A methionine sits in a helix of AbbA, an antirepressor from Bacillales, just beyond a loop rich in charged side chains. It is a landmark of the site addressed here by an 83-residue minibinder. All structures and binding effects described below come from computation, not measurement.

Target sequence: MLGLLINELEREEIEYLIKREMDELLFDLDDHRIDHMVKRAMQERYELLFELFKRIANHKECLKYMPRKKKHQ

Starting binder: SAELRRRLRRLDATFARDAPEFQAIIRRAEARLAVEEALGDQGDGGESPLEFARRILRFYRSLFEGIVRRYRIKRAEILRQLQ

In silico complex, binder last:
Amino acid sequence: MLGLLINELEREEIEYLIKREMDELLFDLDDHRIDHMVKRAMQERYELLFELFKRIANHKECLKYMPRKKKHQ
Amino acid sequence: SAELRRRLRRLDATFARDAPEFQAIIRRAEARLAVEEALGDQGDGGESPLEFARRILRFYRSLFEGIVRRYRIKRAEILRQLQ
Repeated sequence: MLGLLINELEREEIEYLIKREMDELLFDLDDHRIDHMVKRAMQERYELLFELFKRIANHKECLKYMPRKKKHQ
Repeated sequence: SAELRRRLRRLDATFARDAPEFQAIIRRAEARLAVEEALGDQGDGGESPLEFARRILRFYRSLFEGIVRRYRIKRAEILRQLQ
């Protein structure tokens, strides 16, 4: 586990960068031309970014980006 | 330990299986781009087939870079724990 001390300006910039990447992933996840293997990789990247996002963004923003999970046991 | 060595073997096996398949997907995207470049297509205001081919190839390469990066990080961590 790694810790990092950031100020509010850094937090805002990190939040912006993560949101931009997650928005691009969401857009492309709806694209039927993309291979299923690639979509699986996209979802994995999204979930990693969302876990990081939860550490820096407020609750309202987290709800907007919450992944829709399908239970595959 | 035996647990860490099993994790390492699984990690390596998964990457060895999936990486060539992803690279084949990238090669197909490269071939599609070459076709679109040869056609010299122009869209009428939306994303043209050429623009789509360029965007998707760049995106697939970025995703594959991420897969490799995560593999290397996970592998390095397991090796450190085995020392």

Would ordering F22M give me a better binder than the starting design? Phe22, in the binder's first helix, rests against the target's Val38.

Prediction: No, a worse binder. No reliable pose emerges, so Met22 has no contacts to interpret. A flexible chain may be a poor replacement for the flat ring.

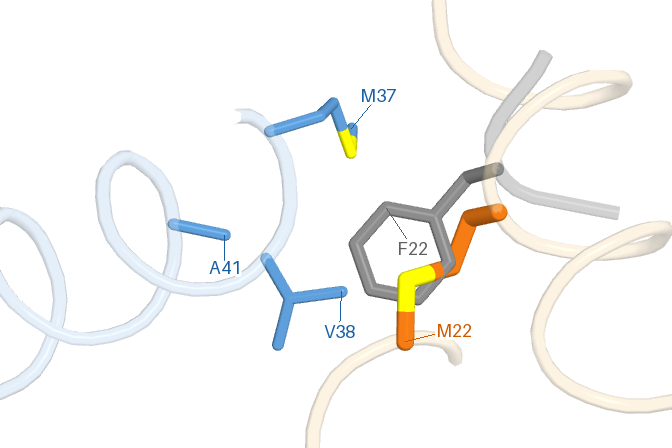
F22M near the target's Met37, Val38 and Ala41, with the old side chain gray, the new one orange and target residues blue. In every panel, a dashed line is a polar contact in that particular model; only those that persist from model to model count as bonds in the text.

Could D18N cost the binder some of its grip? Asp18, also in the first helix, touches the target's Met37.

Prediction: No, the modelled grip stays about as before. Asn18 touches the same methionine, suggesting that the charge matters little here. The starting design is kept.

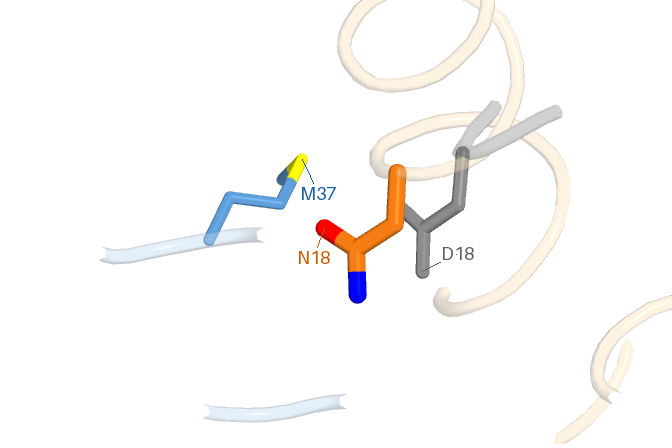
D18N beside the target's Met37.

What is the binding consequence of F59L? Phe59, in the binder's second helix, lies against the target's Leu25, Asp28 and Met42.

Prediction: Greatly enhanced binding. Leu59 keeps Asp28 and Met42 but leaves Leu25, while the binder's Phe22 gains contact with the target's Ala41. The smaller side chain may let the helices settle more snugly. F59L is carried forward.

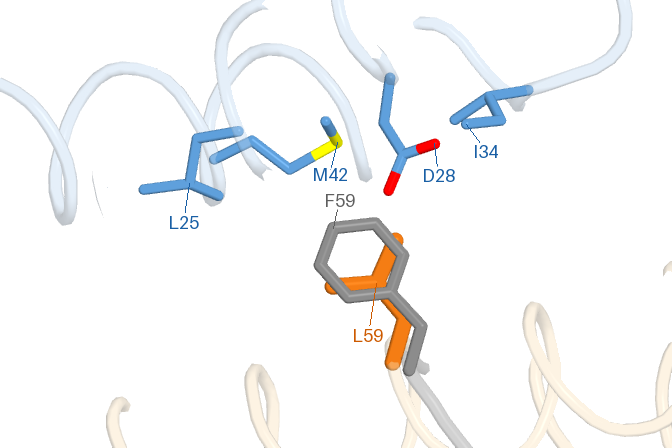
F59L among the target's Leu25, Asp28, Ile34 and Met42.

Does I25K strengthen or weaken the complex? Ile25, in the binder's first helix, meets the target's Asp35, Met37 and Val38.

Prediction: It does neither. Lys25 loses Val38, keeps the other two and forms a salt bridge with Asp35. The binder's Glu47 and Arg55 also pair with the target's Arg33 and Asp31, respectively. The new charge pairs may only offset the lost nonpolar contact, and Ile25 stays.

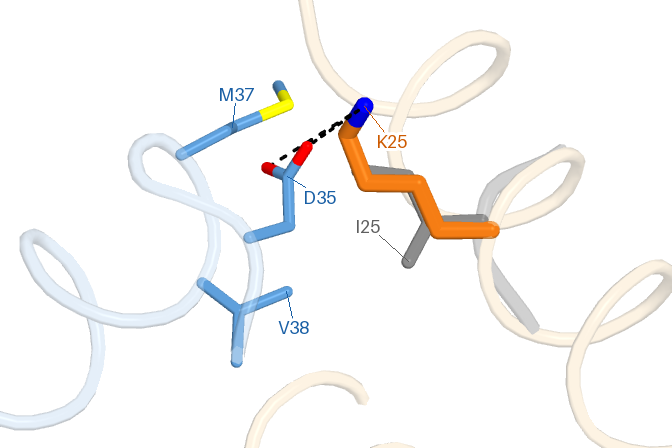
I25K with the target's Asp35, Met37 and Val38.

Would R55L give me a better binder than the best design so far? Arg55, in the binder's second helix, forms a salt bridge with the target's Asp28 but lies near its positively charged Arg33.

Prediction: No, a far worse binder, with no dependable placement on the target. Losing the salt bridge probably outweighs any relief from repulsion.

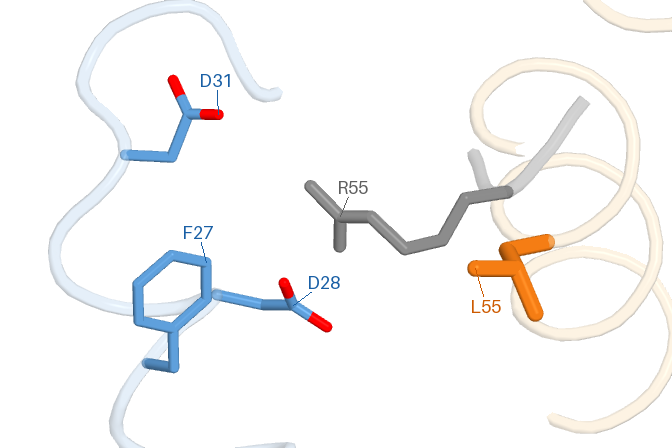
R55L near the target's Phe27, Asp28 and Asp31.

Could F22Y loosen the binder's grip? In the best design so far, Phe22 nestles against the target's Met37, Val38 and Ala41.

Prediction: Yes, the computed grip loosens sharply. Tyr22 keeps all three contacts and hydrogen-bonds to the Met37 backbone. Elsewhere, the binder's Arg55 pairs with the target's Asp31, while its Ser62 loses a backbone hydrogen bond with the target's Arg45 and its Arg69 is no longer near that arginine. Accommodating the hydroxyl may shift the binder, though these mixed changes do not clearly explain so large a loss.

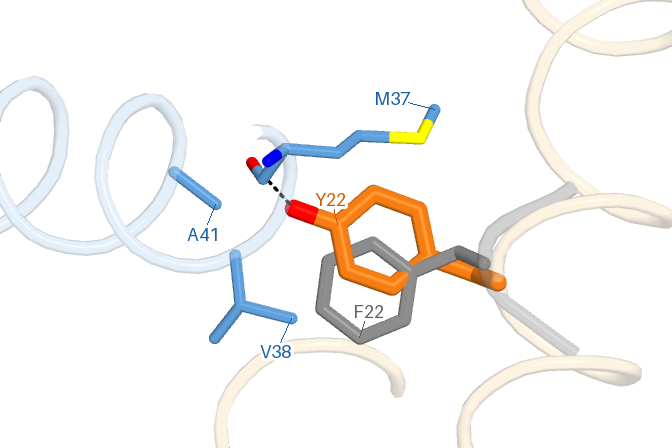
F22Y against the target's Met37, Val38 and Ala41.

How does Y60F affect binding? Tyr60, in the binder's second helix, covers the target's Ile34 and Val38.

Prediction: Enhanced binding. Phe60 keeps both contacts. The binder's Arg28 gains a salt bridge with the target's Asp35, and its Arg55 is no longer close to the target's Arg33. This nonpolar patch probably suits a ring with no hydroxyl to pull out of water. Y60F joins F59L in the best design so far.

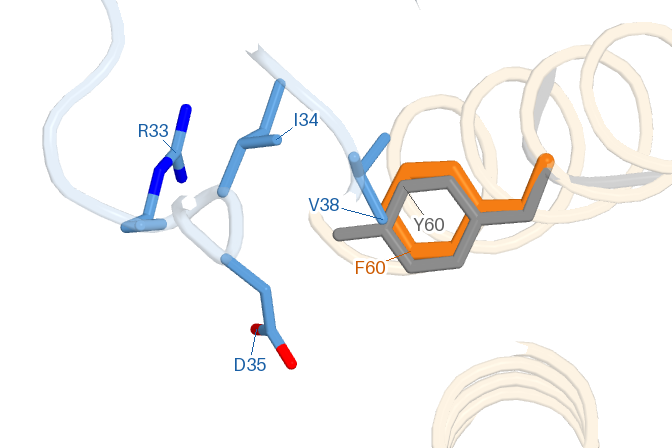
Y60F with the target's Arg33, Ile34, Asp35 and Val38.

Does R55Q make the complex stronger or weaker? The binder's Arg55 now has the target's Asp28 as its salt-bridge partner, with no like charge close by.

Prediction: Much weaker, and the variant finds no convincing pose. Glutamine is polar but neutral and, like leucine, fares badly, which points to a need for arginine's charge, its reach or both.

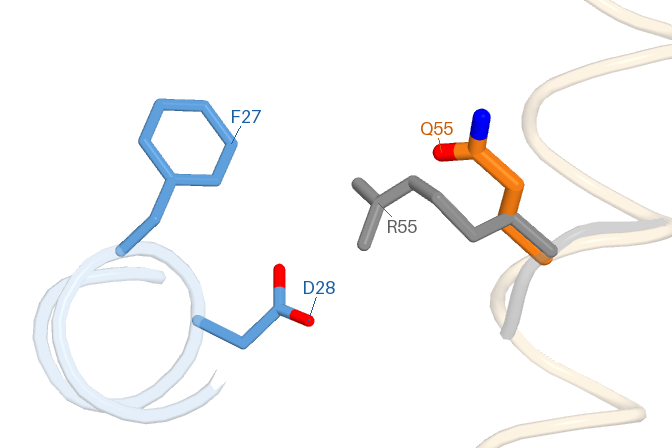
R55Q laid onto the earlier design's pose, near the target's Phe27 and Asp28.

Would ordering F60L give me a better binder than I have now? The binder's Phe60 spans the target's Ile34 and Val38.

Prediction: No, a worse binder. Leu60 reaches only Val38, and the salt bridge from the binder's Arg28 to the target's Asp35 disappears. Leucine seems too small to cover this patch.

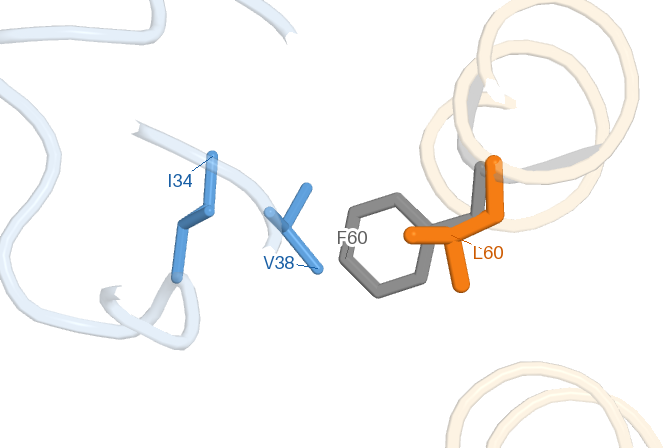
F60L beside the target's Ile34 and Val38.

Could L59A cost the binder some of its hold? Its Leu59 sits against the target's Asp28 and Met42.

Prediction: Yes, the modelled hold loosens greatly. Ala59 makes no consistent contact, and the binder's Arg55 is again near the target's Arg33. Since leucine outperforms both phenylalanine and alanine, the position appears to need intermediate bulk.

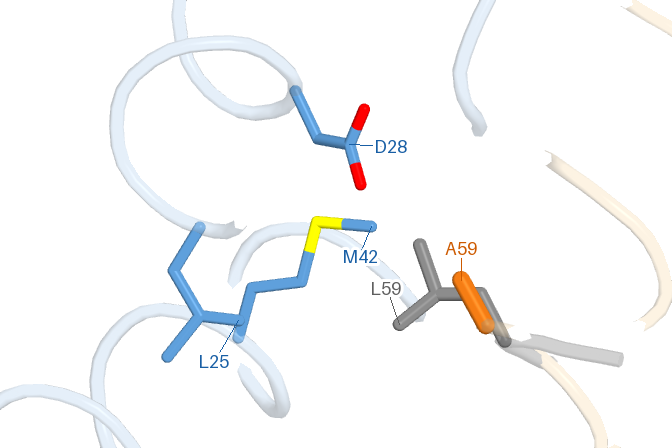
L59A with the target's Leu25, Asp28 and Met42.

What does F52Y mean for binding? Phe52, early in the binder's second helix, leans on Arg33 in the target's loop.

Prediction: Enhanced binding. Tyr52 still leans on Arg33, and now also touches the target's Asp31 and hydrogen-bonds to it. The hydroxyl likely helps because this polar loop offers it a ready partner. F52Y is carried forward with F59L and Y60F.

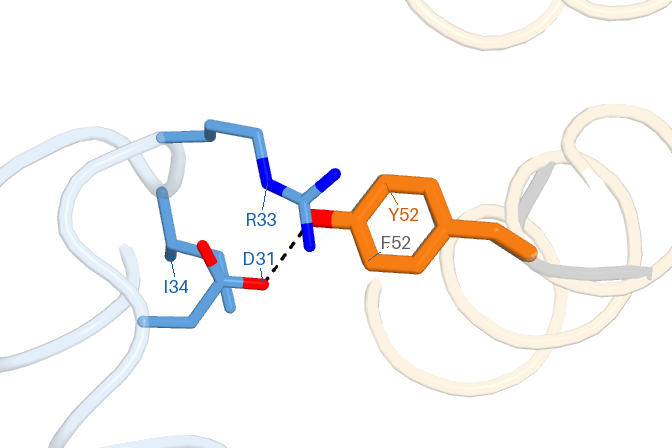
F52Y beside the target's Asp31, Arg33 and Ile34.

Does Y52Q strengthen or weaken the complex? The substitution replaces the binder's ring that lies on the target's Asp31 and Arg33 and hydrogen-bonds to the former.

Prediction: It weakens it greatly. Gln52 only grazes Arg33. The binder's Arg28 and Ile56 also lose their respective target partners, Asp35 and Ile34. A polar tip is apparently not enough without a ring to supply surface and hold it in place.

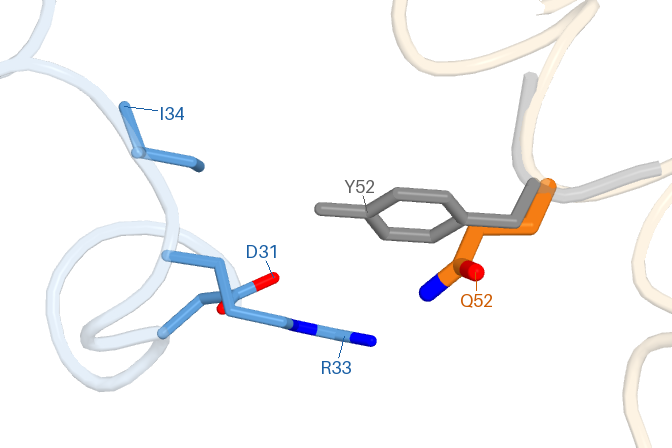
Y52Q near the target's Asp31, Arg33 and Ile34.

Would I56L improve on the best design so far? Ile56, in the binder's second helix, contacts the target's Ile34.

Prediction: No, a roughly equivalent binder. Leu56 also contacts Ile34. The binder's Tyr52 gains a hydrogen bond to the target's Arg33 but stops resting on Asp31, and its Arg28 loses the bridge to the target's Asp35. Either branched shape seems to serve, and Ile56 is retained.

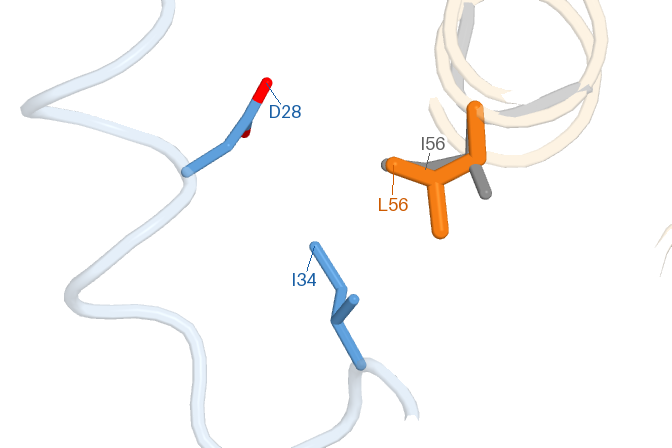
I56L with the target's Asp28 and Ile34.

Could E21M cost the binder some of its grip? Glu21, in its first helix, lies alongside the target's Met37.

Prediction: Yes, the expected grip is far looser. The binder adopts a different pose, with Met21 against the target's Glu10 and Glu13. An added nonpolar side chain may encourage this other arrangement, but the loss cannot be traced to one contact.

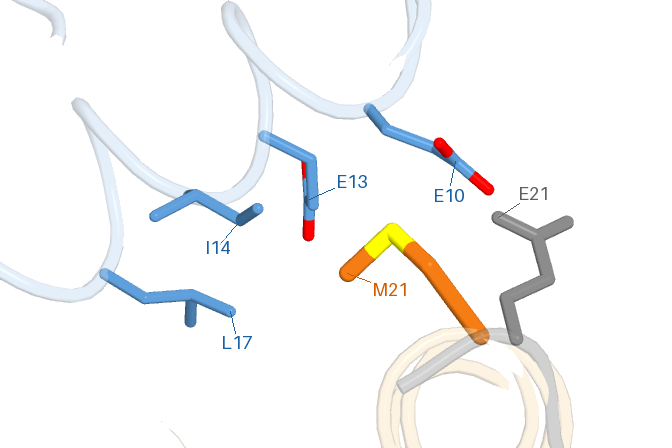
E21M with the old binder laid onto the new pose, near the target's Glu10, Glu13, Ile14 and Leu17.

What is the binding consequence of F22N? Going into this step, the binder's Phe22 still contacts the target's Met37, Val38 and Ala41.

Prediction: Reduced binding. Asn22 merely brushes Met37, and the binder's Arg28 loses its bridge to the target's Asp35. A short polar amide probably leaves this nonpolar surface poorly covered.

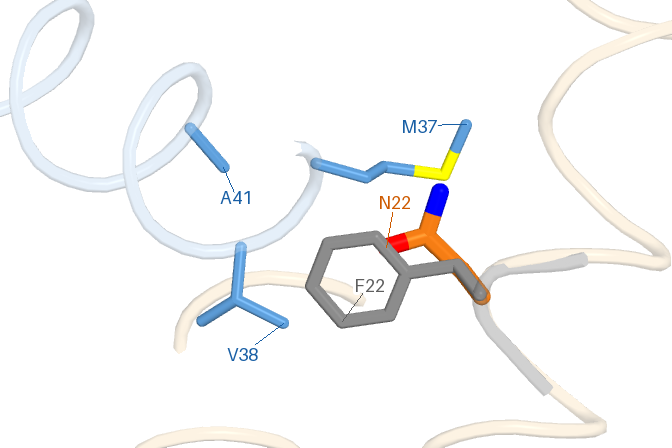
F22N near the target's Met37, Val38 and Ala41.

Does E21D strengthen or weaken the complex? The substitution shortens the binder's Glu21, which touches the target's Met37.

Prediction: It does neither. Asp21 keeps the contact and the charge, so the length of the acid seems unimportant. Glu21 stays.

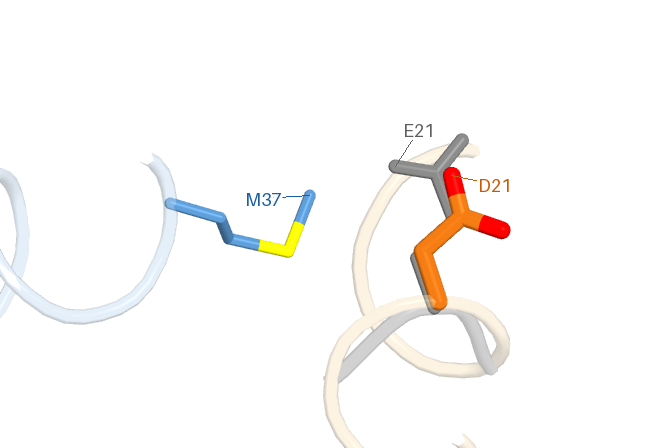
E21D beside the target's Met37.

The best design overall carries F52Y, F59L and Y60F. It is predicted to bind far better than the starting design, and its interface is modelled with confidence.

Final binder: SAELRRRLRRLDATFARDAPEFQAIIRRAEARLAVEEALGDQGDGGESPLEYARRILRLFRSLFEGIVRRYRIKRAEILRQLQ

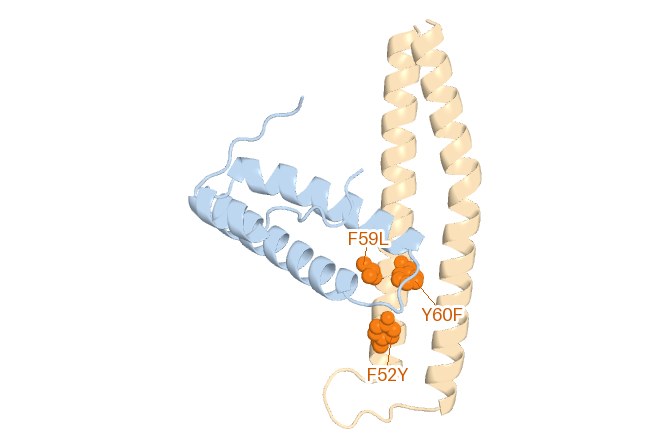
The whole final complex, with the target pale blue, the binder pale orange and the side chains changed by F52Y, F59L and Y60F as orange spheres.

The predictions favor a binder that covers the target's Ile34, Met37, Val38, Ala41 and Met42 with well-sized nonpolar side chains. At binder position 22, phenylalanine is preferred to methionine, tyrosine and asparagine. At 60, it is preferred to tyrosine and leucine. Position 59 does best with leucine, phenylalanine seeming too large and alanine too small, while 56 accepts isoleucine or leucine.

Beside this patch, the predictions favor specific polar partners: the binder's Arg55 for the target's Asp28, and the binder's Tyr52 for the target's Asp31 and Arg33. They tolerate asparagine at binder position 18, aspartate at 21 and lysine at 25. They argue against neutralizing position 55, removing the ring at 52, placing methionine at 21 or putting a hydroxyl on the rings that face the target's Val38.